Swapping side chains on a minibinder for a Glutamicibacter transcription activator

The target is the effector binding domain of a bacterial transcription activator from Glutamicibacter.

Target sequence: MSAEQFPEPVIEDHPLVHLALIRKTLGFDEIRAFYDASFPQLFAALQDSGRRLVGAPLGITYGTPGRLIDLAVALPLDAPLGSVQPVVGAILPAARTATLVVQGDYEQLAAAHAHLRQWVLEQGLNPAEVAWEQYLTQPEPDADPAQNLTKIGLVLAG

Starting minibinder: MRVRVFNPDPENPEEWFEYWTAMMIMAVTAILEFQLEAFLEQDDDGDEDERDFLREALEEIKELRKEAREAMRRFRRQ

Modelled complex:
Amino acid sequence: MSAEQFPEPVIEDHPLVHLALIRKTLGFDEIRAFYDASFPQLFAALQDSGRRLVGAPLGITYGTPGRLIDLAVALPLDAPLGSVQPVVGAILPAARTATLVVQGDYEQLAAAHAHLRQWVLEQGLNPAEVAWEQYLTQPEPDADPAQNLTKIGLVLAG
Amino acid sequence: MRVRVFNPDPENPEEWFEYWTAMMIMAVTAILEFQLEAFLEQDDDGDEDERDFLREALEEIKELRKEAREAMRRFRRQ
Repeated sequence: MSAEQFPEPVIEDHPLVHLALIRKTLGFDEIRAFYDASFPQLFAALQDSGRRLVGAPLGITYGTPGRLIDLAVALPLDAPLGSVQPVVGAILPAARTATLVVQGDYEQLAAAHAHLRQWVLEQGLNPAEVAWEQYLTQPEPDADPAQNLTKIGLVLAG
Repeated sequence: MRVRVFNPDPENPEEWFEYWTAMMIMAVTAILEFQLEAFLEQDDDGDEDERDFLREALEEIKELRKEAREAMRRFRRQ
């Protein structure tokens, strides 16, 4: 894995972000159904609320995988959202986070997460149990995959 | 490259949701594959039944990622 394949990671203090969020603890056989349901439910709750999106969607992974995995899909909002099951109003708390912007096809994301984690350990820092992706480019049929931008984050423990 | 807020096509929201779903599955399976492989490579005298379960989960994740890749490829074709 070449460090020159990705830009140098940075450490950021992310501000608090208001979210429309669906989070669930799942078995591995439930992953597809969870994601299939997520975007329609999120956008339905958003339309009913009158809130505005202020950024790209987030995928979030909590904890370490075991027989169950803890996943969320979230949309960042201009203001707090009242909960409308299964969508909850939530926050992404302010946190020190190691980040990296990946340019290119989504096939690179595994290597990018591995690189980011290795970089964090080489800095003598401790990764926490929260990792996320933010999908900065809108998917379109005629889009050039080489121009996709995905920001990834690994939250740091104190 | 400009950061954009995702806005589904009001006439075809299902197709956009399907692509976004495949995109999320690609991303989450990448994270999970990395984490499971790291866990399974540790020198661990733990529960072998748990480790066998996680090996099977890893294979399921690889297949799910393959399916998501195919779905994204179909969306990009016109």

Every structure and effect described here is a computer prediction, with nothing measured in a lab.

What does F6Y+M24Q do to the starting binder? Computed binding stays about the same. The loop's new tyrosine keeps target P57 but trades the target's Y135 to P139 stretch for F43 and L53. In the first helix, Q24 loses methionine's contact with target V73 and hydrogen bonds to target Y135. The exchanges may balance, and the starting design remains the parent sequence, the one each new variant is built from.

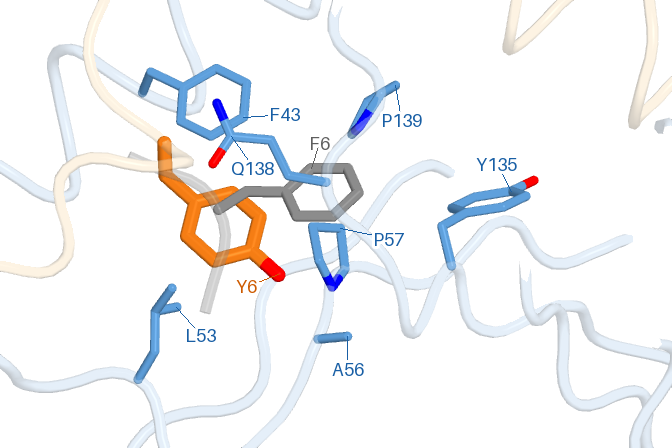
F6Y with target F43, L53, P57 and Y135, showing the old side chain in gray, the new in orange and target residues in blue. The close-ups each come from a single predicted structure, whose polar contacts are dashed; the discussion ignores those that don't recur across predictions.

How does I25L+A57V+E67R fare? It is a poorer predicted binder and is dropped. The two hydrophobic swaps retain their partners, and L25 adds target I31. In the second helix, however, E67R removes a salt bridge to target R32. Putting a positive charge near that arginine is a plausible cause, though the swap is not tested alone.

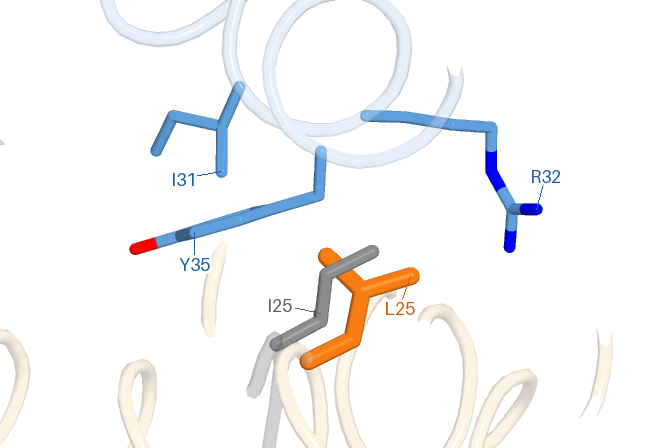
I25L beside target I31, R32 and Y35.

What about M23F+A30S, both in the first helix? The pair is predicted to be tolerated, without displacing the parent sequence. F23 holds on to target Y106 and Y135 and also reaches P139. Alanine 30 rests against target L109 and A110, whereas the more polar serine only grazes A110.

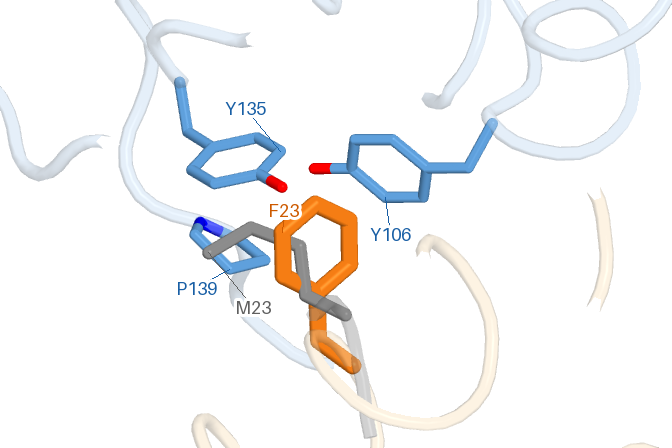
M23F with target Y106, Y135 and P139.

Does N7S+W16L change anything? It scores about level with the parent sequence and is set aside. Binder position 7 goes from brushing target Q138 to making a backbone hydrogen bond with it. Leucine 16 keeps tryptophan's contact with Q138 and adds target P139, but binder F6 lets go of target T137 and Q138.

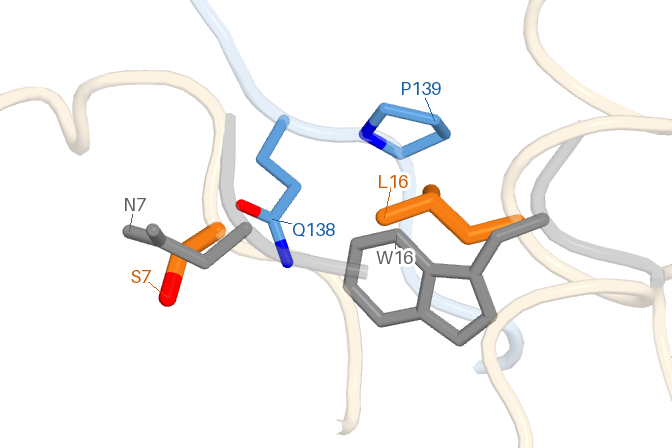
W16L and N7S near target Q138 and P139.

What happens with V5L+R65Q? Computed binding holds steady, and neither swap is kept. Valine 5 lies along target L53, V54 and G55, while the longer leucine meets only L53. R65Q gives up a marginal contact with target E107. Neither loss appears to matter much.

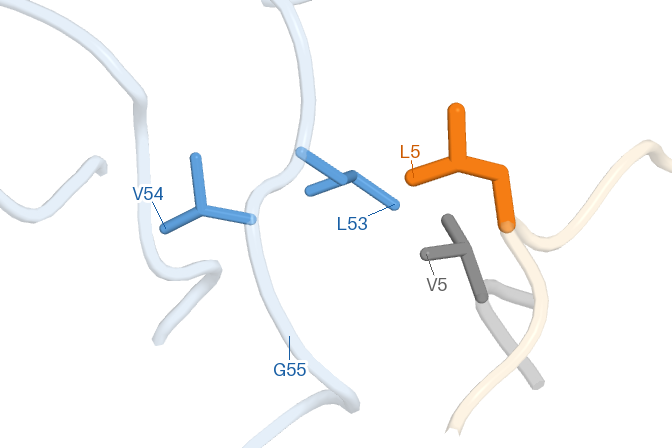
V5L alongside target L53, V54 and G55.

How does the first helix take A27G+A30Q? Computed binding goes up, and this variant becomes the parent sequence. Glutamine 30 keeps alanine's contacts, adds target E107 and hydrogen bonds to the backbone of target Y106, L109 and A110. Glycine 27 loses alanine's firmer contact with target Y135. The long amide's new bonds are an appealing explanation, but removing a methyl group could also help the helix settle.

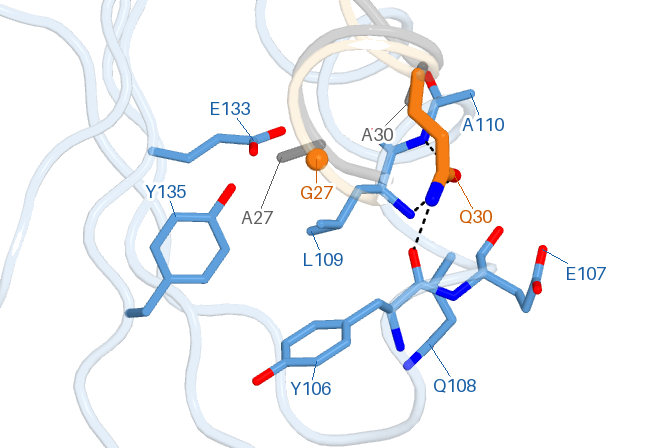
A30Q and A27G with target Y106, L109, A110, E133 and Y135.

What is the effect of R4N+L36V? It is predicted to be neutral, so the parent sequence stands. R4 only skims target L136 here, leaving asparagine little to lose. The shorter V36 keeps target P65 but no longer reaches target F28, which binder L32 picks up, perhaps in compensation.

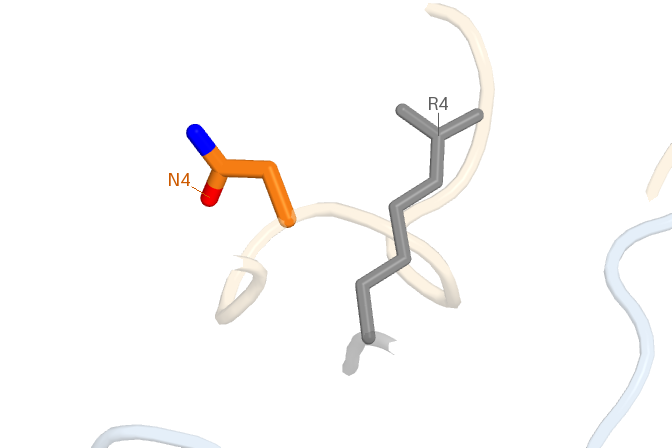
R4N, with the old binder laid onto the new pose and no target residue close enough to draw.

Where does R4K+F6M+F17I land? It scores about even with the parent sequence and is not adopted. K4 gains a salt bridge to target E140, and K4 and M6 pair their backbones with target Q138 and L136, respectively. I17 covers target F39, P40 and F43 as phenylalanine does. Elsewhere, binder T21 loses a hydrogen bond and binder F75 leaves target P141, possibly offsetting the loop's gains.

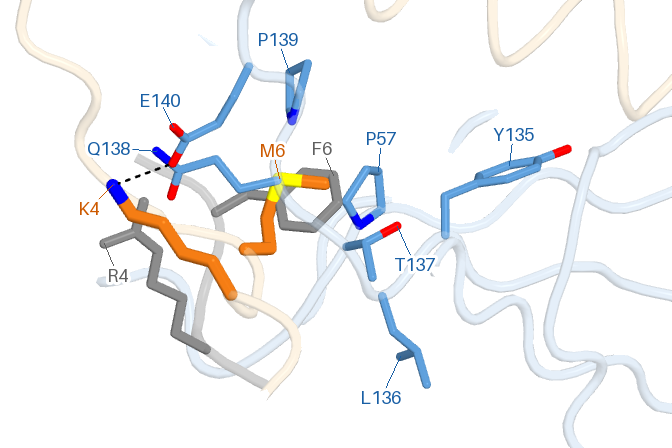
F6M and R4K with target P57, L136, Q138 and E140, the old binder laid onto the new pose.

What comes of G27S+F53Y+L54V? The combination is predicted to be damaging and is discarded. Serine 27 adds a hydrogen bond to target E133, which glycine hardly reaches. In the second helix, Y53 keeps phenylalanine's contacts with target F28 and R67, while shortening L54 loses target G66. That loss, or the cost of burying a hydroxyl group, may outweigh the new bond.

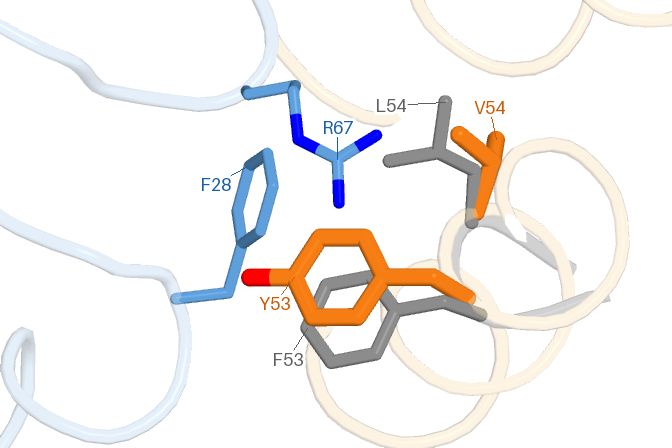
F53Y and L54V with target F28 and R67, the old binder laid onto the new pose.

Does R4P+V28I move the prediction? Computed binding is essentially unchanged, and the parent sequence stays. Valine 28 touches target Y35 and L71, and isoleucine's extra carbon extends this to G59 and T61. Proline 4 sits more firmly against target L136 than arginine does. Meanwhile, binder F75 and R76 lose target P141 and P145.

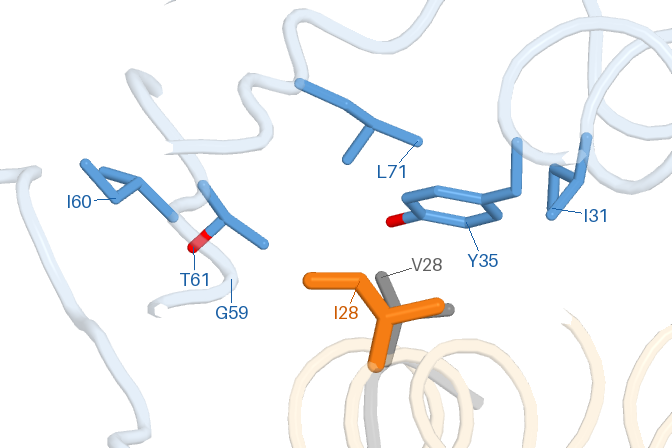
V28I among target Y35, G59, T61 and L71.

And V28I+Q35K+E60M? These swaps are predicted to be tolerated but are not carried forward. I28 again reaches target T61. Lysine 35 keeps glutamine's contact with target P65 and adds hydrogen bonds to target T61 and the G63 backbone. Methionine 60 lies against target F28 and D29, which glutamate only brushes. The contacts do not explain why these additions bring no benefit.

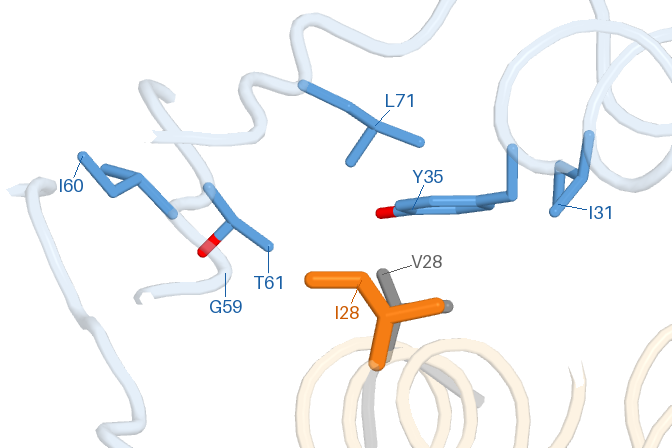
V28I with target Y35, T61 and L71.

How does F17L+T21S compare? It is about as good a predicted binder as the parent sequence, which is retained. Leucine 17 meets the same target F39, P40 and F43, suggesting that this patch does not require an aromatic ring. Threonine 21 hydrogen bonds to the backbone of target Y35, whereas serine bonds to both the backbone and side chain of target D36.

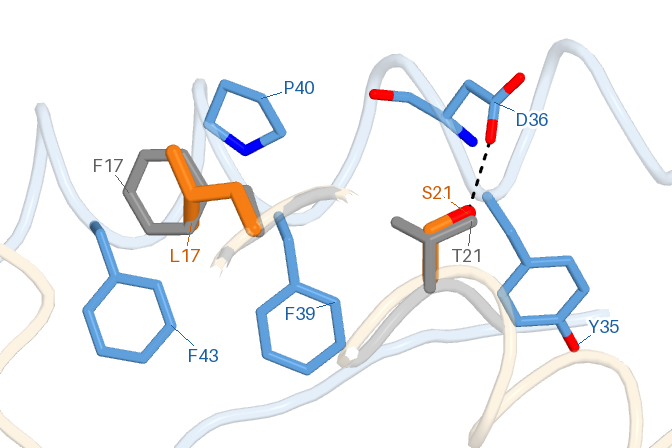
F17L and T21S with target Y35, D36, F39, P40 and F43.

What does Y19K+T21S do? It scores above the parent sequence and replaces it. Serine 21 again bonds to target D36, and the flexible lysine 19 reaches target P141 as well as tyrosine's partner, P139. Binder W16 also gains target F39 and F43. Since T21S brings no gain alongside F17L, the lysine or the pairing may be responsible, but neither swap is isolated.

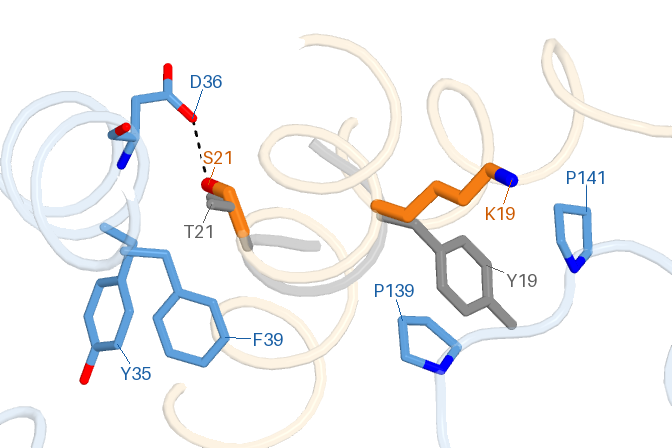
T21S and Y19K with target Y35, D36, P139 and P141.

What about M1S+V28I+I31L? The trio is predicted to be advantageous, and all three swaps enter the parent sequence. I28 keeps target Y35, exchanges L71 for G59 and T61, and makes a backbone hydrogen bond to target E133. Binder L31 retains isoleucine's contacts with target T61, H113 and E133 and adds A131. Position 1 has no stable contact either way. The earlier V28I variants come out level, so the gain may depend on positions 28 and 31 fitting together.

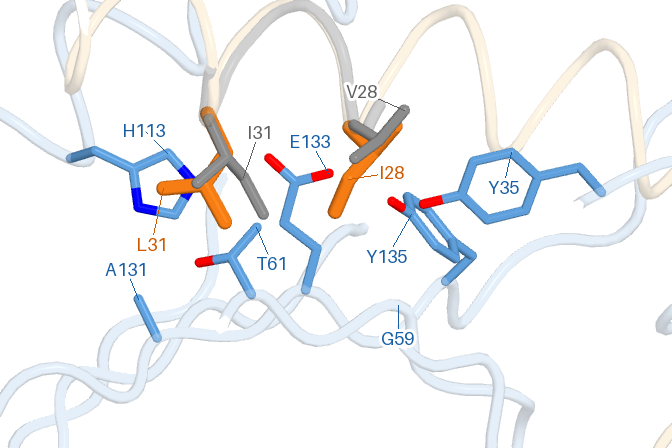
V28I and I31L with target Y35, G59, T61, H113, A131 and E133.

Does I25T+I61L make a difference? Computed binding hardly moves, and the parent sequence is kept. The smaller, polar threonine loosens isoleucine's hold on target R32 and Y35, while position 61 stays against target F28. A new hydrogen bond from binder S21 to target R32 may make up for the looser fit.

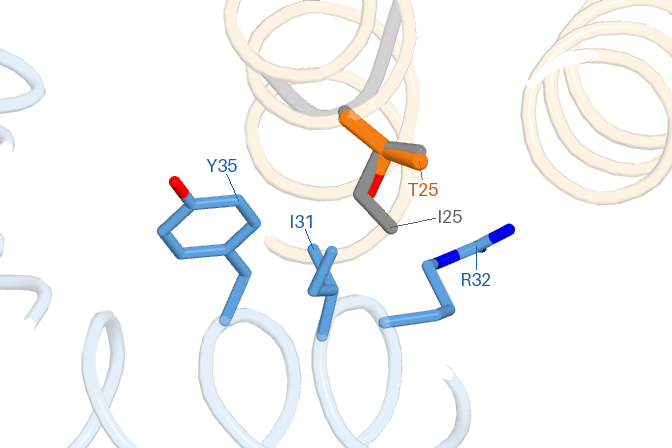
I25T beside target I31, R32 and Y35.

How does the binder respond to R4N+M24R? Computed binding goes down, so both swaps are left behind. Methionine 24 sits in a largely hydrophobic pocket that includes target Y35, F39, P57, V73 and Y135. Arginine hydrogen bonds to the target's L58 backbone but loses V73, and burying its charge is probably costly. R4N also removes a backbone hydrogen bond to target A56, so the blame may be shared.

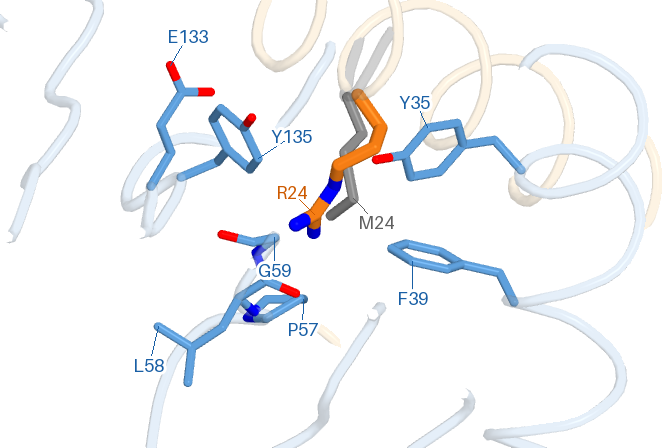
M24R among target Y35, F39, P57, L58 and Y135.

What happens with V5W+S21Y+L32Q? It is a far poorer predicted binder and is rejected. The pose shifts, and tryptophan 5 abandons valine's place on target L53 to G55 for L136 to Q138. Tyrosine 21 still bonds to target D36 but loses serine's bond to its backbone. Glutamine 32 replaces a loosely engaged leucine, touching target I31 and bonding to target Y35. The two bulky rings may force the shift, though their separate effects are unknown.

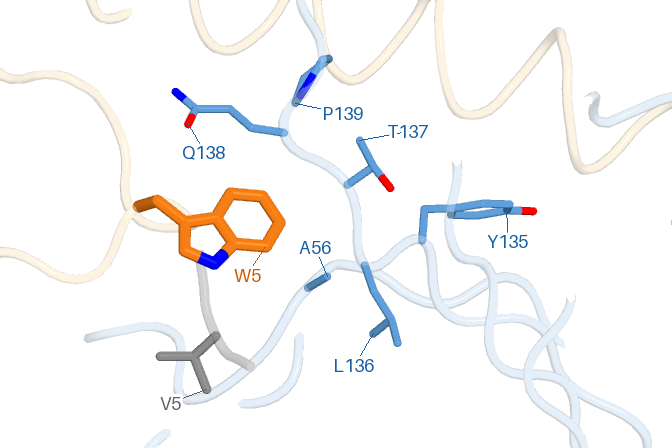
V5W with target L136, T137 and Q138, the old binder laid onto the new pose.

The best design carries M1S+Y19K+T21S+A27G+V28I+A30Q+I31L. It is a far better predicted binder than the start, and its interface is modelled with confidence.

Its sequence: SRVRVFNPDPENPEEWFEKWSAMMIMGITQLLEFQLEAFLEQDDDGDEDERDFLREALEEIKELRKEAREAMRRFRRQ

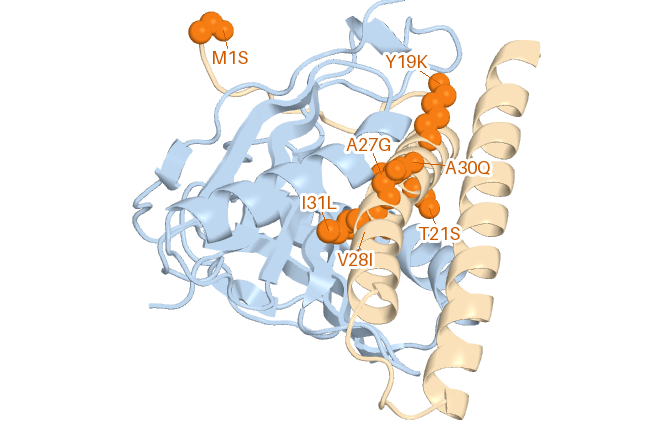
The whole final complex, with the target pale blue, the binder pale orange and side chains that differ from the start as orange spheres.

The predictions favor a binder whose first helix presents a broad hydrophobic face. W16, F17, W20 and M24 cover the target's F39, F43 and Y135 region, while the branched I28 and L31 fit around target T61. Polar residues flank that face, with a small serine at 21 bonding to target D36 and a long glutamine at 30 reaching the backbone of target A110. Lysine at 19 and glycine at 27 complete the favored combination, though every gain comes from grouped swaps. The second helix contributes F53, A57 and I61 around target F28, plus a salt bridge from R69 to target E107.

Other hydrophobic side chains are predicted to be tolerated at binder positions 16, 17, 23 and 61, and the N-terminal loop accepts many changes. The variants with lower computed binding suggest avoiding a buried charge at 24, a positive charge at 67 near target R32, large rings at 5 and 21 together with a polar 32, and added hydroxyls at 27 and 53 together with a shortened 54.